The starting design was a 74-residue minibinder that laid its second and third helices against a mostly helical patch of a NusB/RsmB/TIM44 domain-containing protein from Erysipelotrichia.

Target: MSTNNTRNQNQILAMSCIYDYLTRVEMGEDIDVKALLERVCDAPFADIDTFVSEVFIKVVRNHEEIVAMLQANMNKWKFSRLNRIAQSILLLSVAHYRYVGEVDRSAVIDIAVRMAKRYLDNADYKFINAVLDNTL

Starting binder: MIDELLKEVEEGIKKAEEHPDLDLIKKLMKIEQDILFYFKENPEKATPEKLKKVKESIDKLMDLFKKKLQEEGQ

This is the structural model for those sequences.
Amino acid sequence: MSTNNTRNQNQILAMSCIYDYLTRVEMGEDIDVKALLERVCDAPFADIDTFVSEVFIKVVRNHEEIVAMLQANMNKWKFSRLNRIAQSILLLSVAHYRYVGEVDRSAVIDIAVRMAKRYLDNADYKFINAVLDNTL
Amino acid sequence: MIDELLKEVEEGIKKAEEHPDLDLIKKLMKIEQDILFYFKENPEKATPEKLKKVKESIDKLMDLFKKKLQEEGQ
């Protein structure tokens, strides 16, 4: 059995890669995509689930465009001022639905809301739901 | 004031290393994000020593977060 990660585990790994990426960008560091994936996933690149590597690469390549899509649907809130876990969930969701594809809109939103309920404070999942409902 | 936040993160990481707790880890990650924002707005206060502490804390917090997520994903 080569599939040791569940779909949920891979969503969490992808979110974690994006979180680390955003942190490094804010610190002004140059981003080595392969090294970041290997470090966060604790595995050689060849052993990393293709969903994780593909969706993360789409976030990195389309970072500004995805932020612009999200920012357009956030009324008076600034994306840059959101909790970084929330930033990571939102970037993951847009990249998953629009850039990787082959997933239902409702499924992407459900995944995002479940992560928000678990890793953000109580009311924050409502914000995640509202932003994605308008963006996707 | 920023020194107090740096100390809180450092002490919190020691607690989380002994007894991993997702709520504590999430709180520390938020404080670390606030520290980075503060240094971005006040670069003259980001001494090499403080930046080193921030980078060490980020690495430790990411490791703790990943370990906790792996435990919950079982």

Binder L22, K26, F65 and L69 gathered around target Y119, M29 and M62 met target Y19, and L36 and I58 rested on target M27. Binder Q33 hydrogen-bonded to the backbone of target L82 and R84, while D59 paired with target R24. All structures and effects here came from comparing computed models, with nothing measured. Every change was to the binder, and the parent means the best design at that point.

With L22N in place, predicted binding was weaker than for the parent. Leucine had leaned on target Y119, whereas asparagine made no lasting contact, probably being too polar for that aromatic surface.

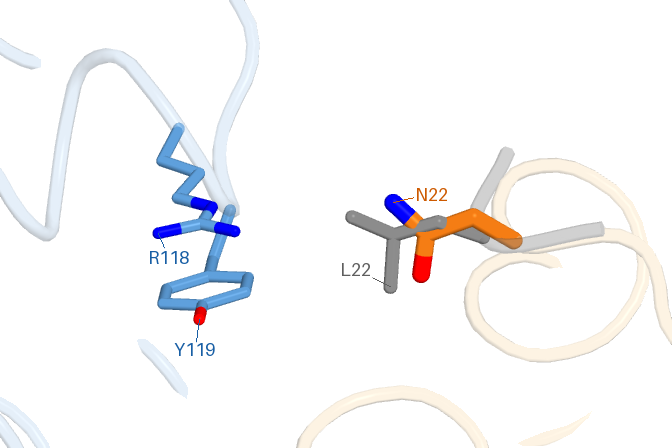
L22N beside target R118 and Y119, with the old side chain gray, the new one orange and target residues blue. Only one of the repeated predictions is pictured each time, with dashes for its possible hydrogen bonds; a bond that most other predictions lack is treated as absent in the text.

The mutant bearing K26L and M62L was predicted to stick better and became the parent. The leucines kept the old partners, target Y119 and Y19 respectively. Binder K40 gained a salt bridge to target E26, although F65 lost target Y119. Leucine plausibly suited both rings, but neither change was tested alone.

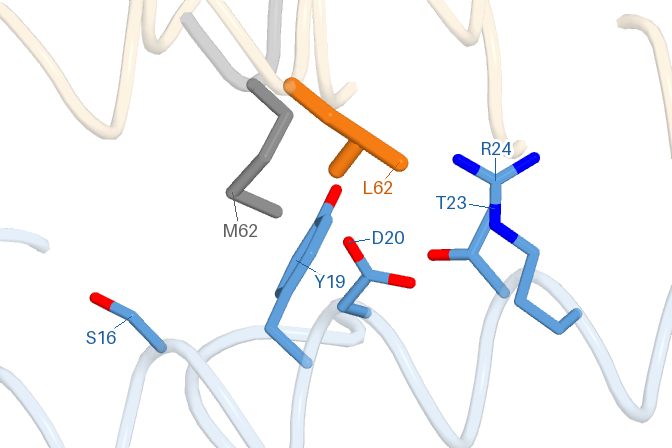
M62L with target S16, Y19, D20, T23 and R24.

For L26Q with E41D, computed binding was lower. Glutamine still lay against target Y119 and added a hydrogen bond to its backbone, but binder K40 lost its salt bridge. Position 41 had no stable contact either way. The new bond may not have repaid the loss of a nonpolar side chain.

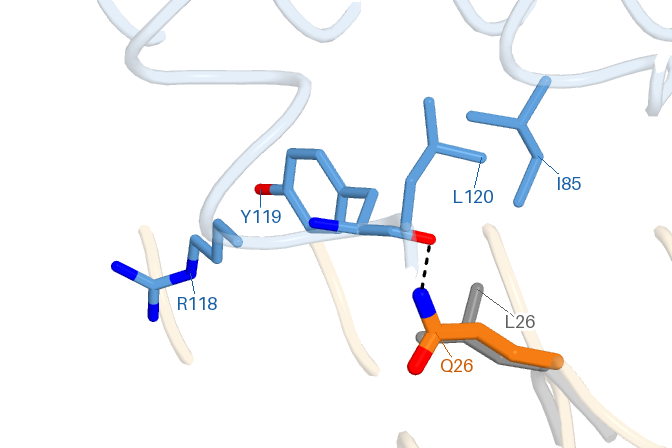
L26Q with target I85, R118, Y119 and L120.

With F37R and K66I in place, predicted binding fell. The binder shifted pose, losing F37's contact with target R81 and K66's hold on target V40 and the R39 backbone. An arginine near R81 could have been repelled, though the two changes could not be separated.

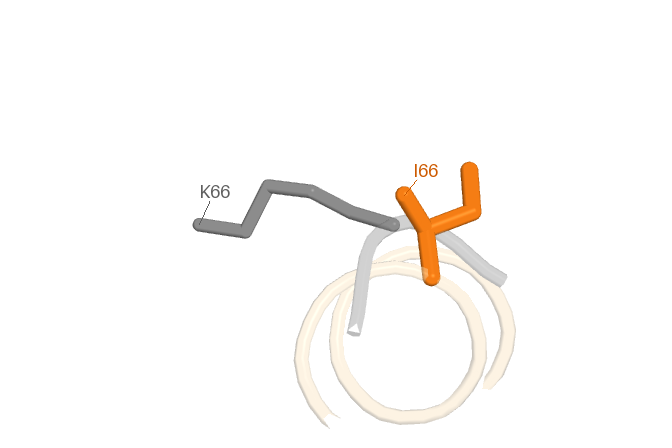
K66I, with the old binder laid onto the new pose and no target residue close enough to draw.

The next change was L69E, and the predicted outcome was a steep decline. Leucine had sat against target I12 and Y119, and the mutant could not be placed with confidence. In this parent, a charge apparently could not replace that nonpolar contact.

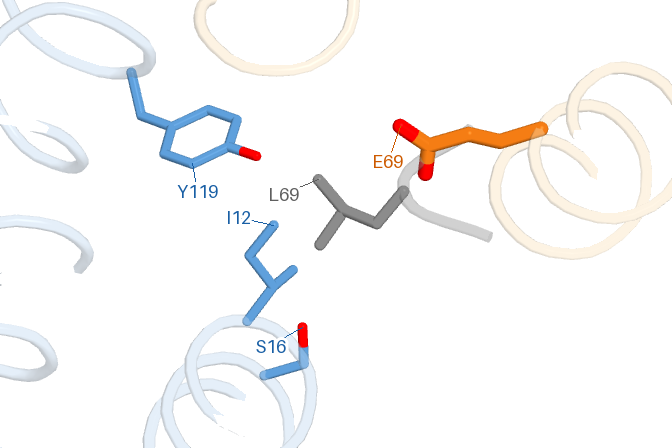
L69E laid onto the earlier design's pose, with target I12, S16 and Y119.

With F65M in place, modelled binding was about the same as for the parent. The side chain traded target M15 for S16 and Y19, suggesting that another sizeable hydrophobic residue could serve here.

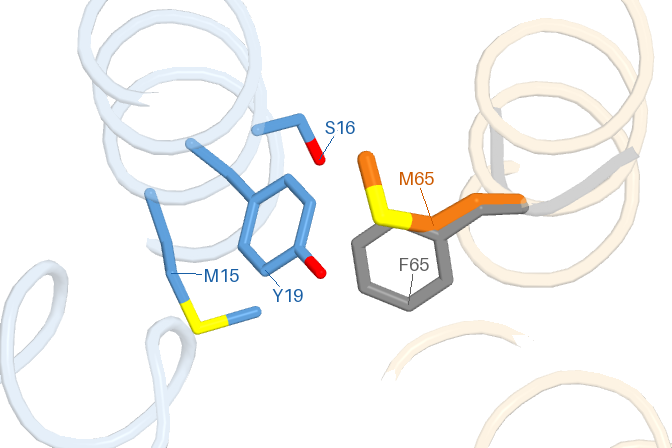
F65M with target M15, S16 and Y19.

The binder bearing L36R was predicted to stick far worse. Leucine had covered target E26 and M27, while arginine left no reliable pose. A long, charged side chain may have been hard to accommodate between M27 and nearby target R84.

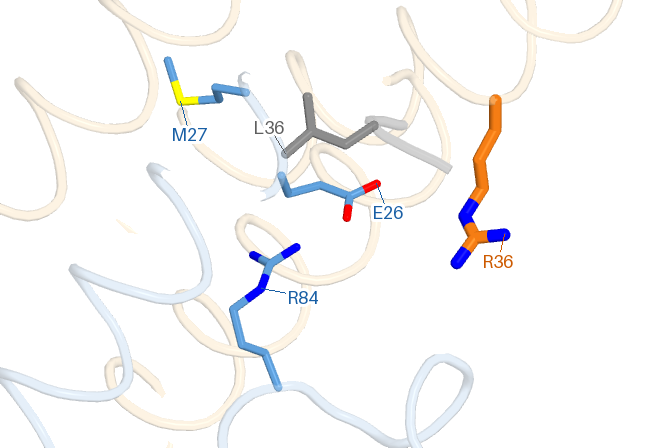
L36R laid onto the earlier design's pose, with target E26, M27 and R84.

For I58H, predicted binding was higher, and this mutant became the parent. Isoleucine had touched target T23 and M27; histidine kept T23, reached Y19 and hydrogen-bonded to D20. A ring that can both pack and donate a hydrogen bond seemed well matched to this partly polar spot. Nearby, binder L62 moved from target Y19 to S16, and F65 regained target Y119. The gain came despite binder D59 nearing the like-charged target D20, and the loss of hydrogen bonds from K66 and G73 to target R39 and Q9.

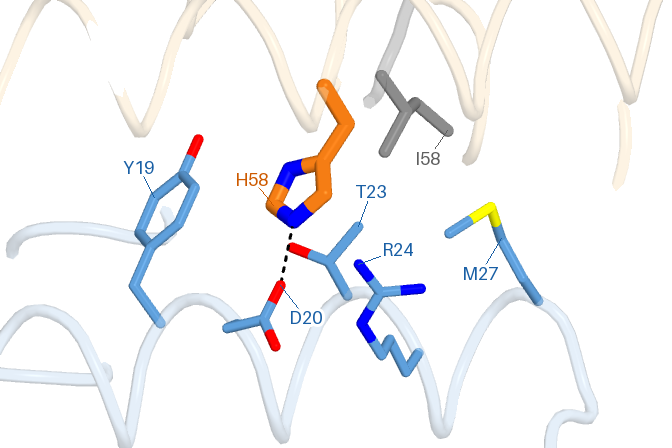
I58H with target Y19, D20, T23, R24 and M27.

With K55R in place, computed binding stayed level. Arginine preserved lysine's contact with target M27 and salt bridge to E29, so it probably did much the same job, while sitting close to the positive target R24.

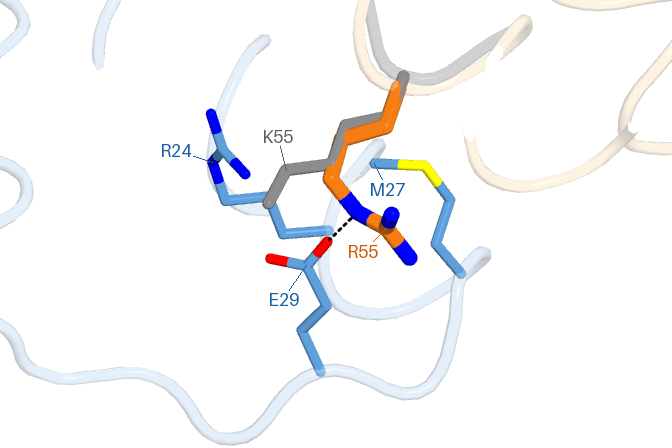
K55R with target R24, M27 and E29.

K66I and L69E were then made together, and the predicted outcome was an improvement, giving a new parent. I66 kept target S16 but gave up V40. E69 retained leucine's contacts with target I12 and Y119, adding a salt bridge to R118 and a hydrogen bond to Y119. Binder F65 also reached target I12. Both changes had appeared in losing mutants, so context mattered: H58, the pairing itself, or both may have let glutamate pack with its stem while its charged tip found partners.

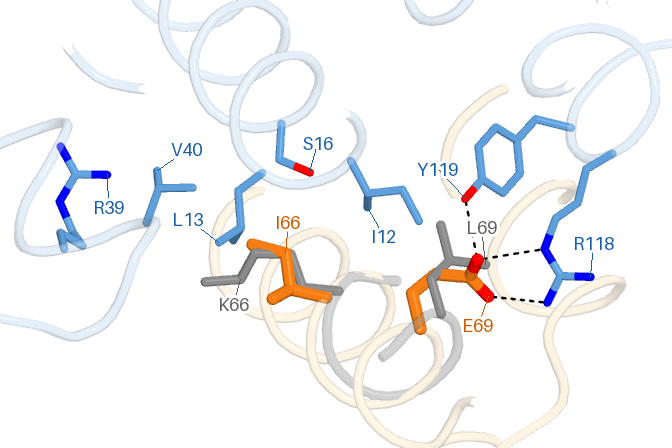
L69E and K66I with target I12, L13, S16, R39, V40, R118 and Y119.

With E72I in place, expected binding was about the same as for the parent. This loop glutamate had paired with target R118 in the starting design but no longer held any steady contact, and isoleucine made none either.

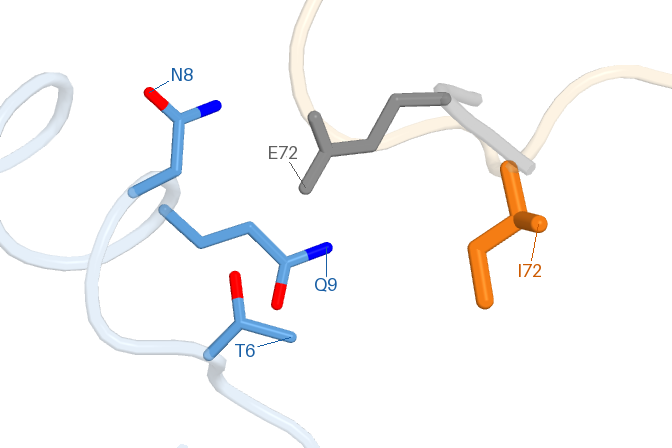
E72I with target T6, N8 and Q9.

The mutant bearing I66L and E69D was predicted to stick far worse. The pose changed, and both positions lost their hold on the target. Aspartate is one carbon shorter than glutamate and may have failed to span target I12, R118 and Y119, though I66L could have contributed.

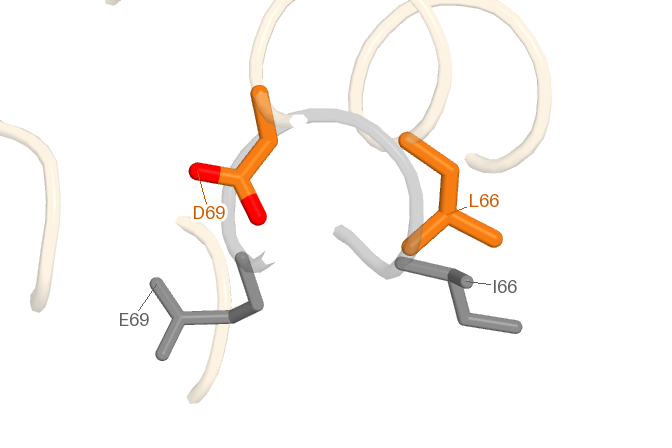
E69D and I66L, with the old binder laid onto the new pose and no target residue close enough to draw.

For K30T with F37Y, modelled binding was steady. Threonine hydrogen-bonded to target N83, which lysine had only grazed, and tyrosine added a hydrogen bond to target R81 while keeping phenylalanine's packing. Such bonds may do little more than replace bonds to water.

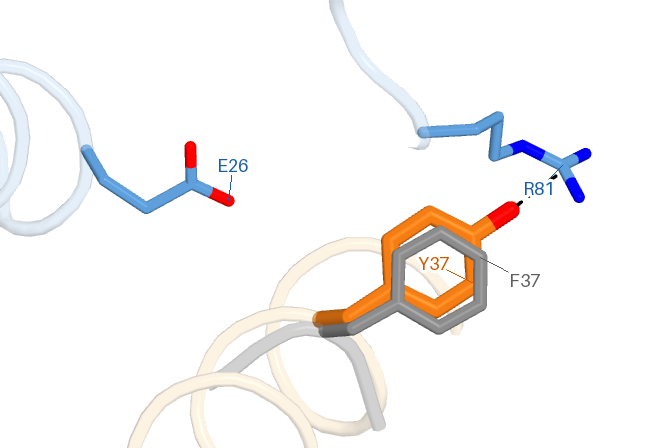
F37Y with target E26 and R81.

With L36A and F37V in place, predicted binding stayed level. The smaller residues let go of target M27 and R81 and only brushed E26, against which binder K40 now packed. Bulk at these two positions seemed dispensable.

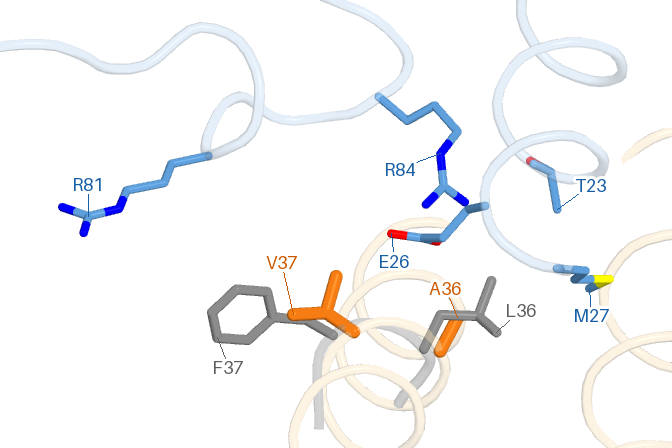
L36A and F37V with target T23, E26, M27, R81 and R84.

Next came L36P with L62M, and the predicted outcome was a decline. Proline kept target M27 and added E26, while methionine kept target S16 and swapped D20 for Y19. Binder K30 gained a salt bridge to target D121, and Q33 lost its bond to the target L82 backbone but gained one to R84. These contacts did not clearly explain the drop; proline may have strained the second helix.

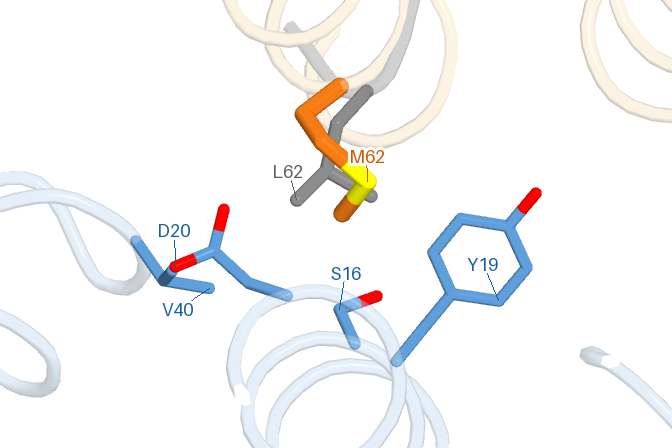
L62M with target S16, Y19, D20 and V40.

With E72Q in place, computed binding about matched the parent's. Neither side chain engaged the target consistently, so removing the charge apparently cost nothing.

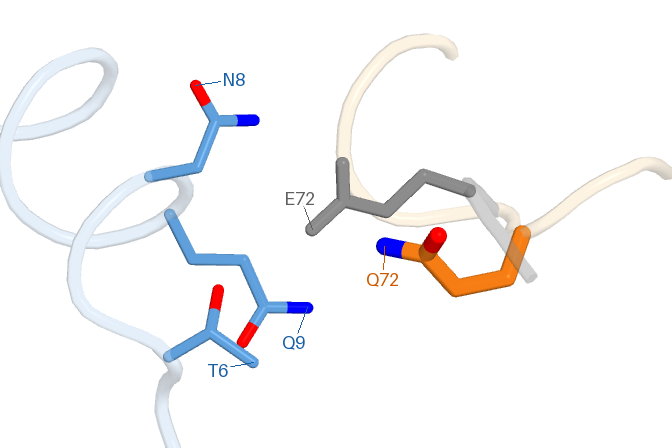
E72Q with target T6, N8 and Q9.

The binder bearing L36M was predicted to stick about as well as the parent. Methionine extended leucine's contact with target M27 to T23 and E26, again suggesting that size mattered little here.

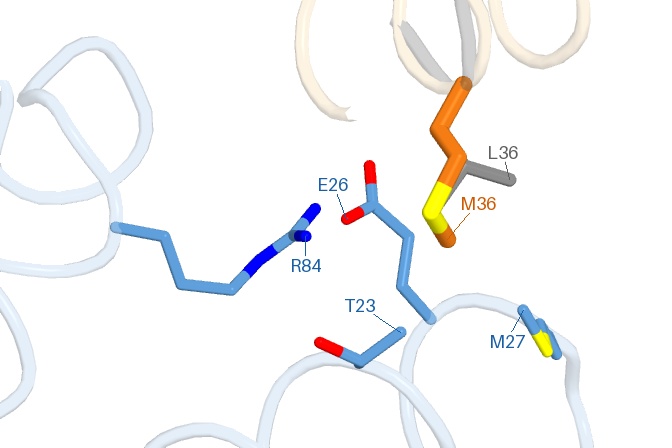
L36M with target T23, E26, M27 and R84.

For L62I with E69D, predicted binding was far lower. The binder took another pose, with position 62 off target S16 and D20 and position 69 off target I12, R118 and Y119. Both E69D mutants had fared badly, which pointed toward the shorter acid without isolating it.

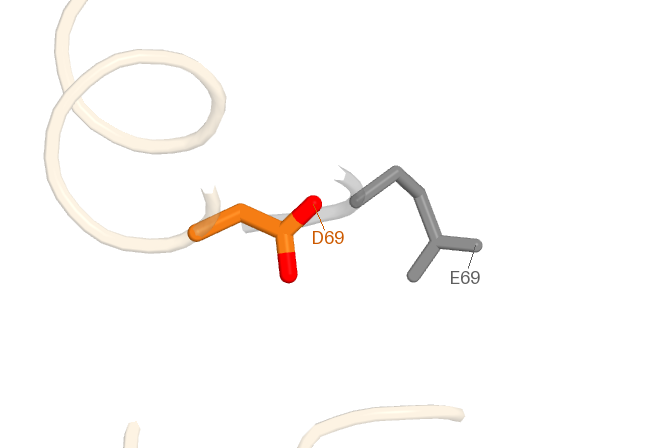
E69D, with the old binder laid onto the new pose and no target residue close enough to draw.

The best design overall carried K26L, I58H, M62L, K66I and L69E. It had a confidently modelled interface and was predicted to bind far better than the start.

Final binder: MIDELLKEVEEGIKKAEEHPDLDLILKLMKIEQDILFYFKENPEKATPEKLKKVKESHDKLLDLFIKKEQEEGQ

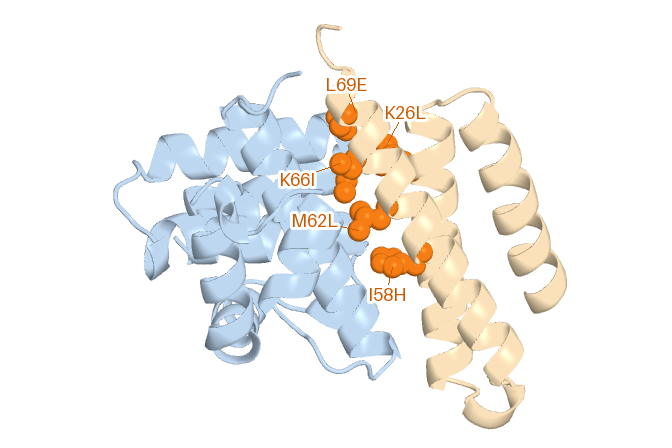
The final complex, with the target pale blue, the binder pale orange and side chains that differ from the start as orange spheres.

For this target, the predictions favored nonpolar cover around its Y119 from binder L22, L26 and F65, with L62 and I66 against its S16. They favored histidine at 58 to reach target Y19 and D20, and, alongside H58 and I66, glutamate at 69 to bridge target I12, R118 and Y119. Binder M29, Q33 and D59 kept their contacts but were never varied. Position 55 accepted either lysine or arginine, while 30, 37 and 72 offered no gain from the changes tried. The models argued against asparagine at 22 and arginine at 36 and, less certainly because they came in pairs, against glutamine at 26, proline at 36, arginine at 37 and aspartate at 69.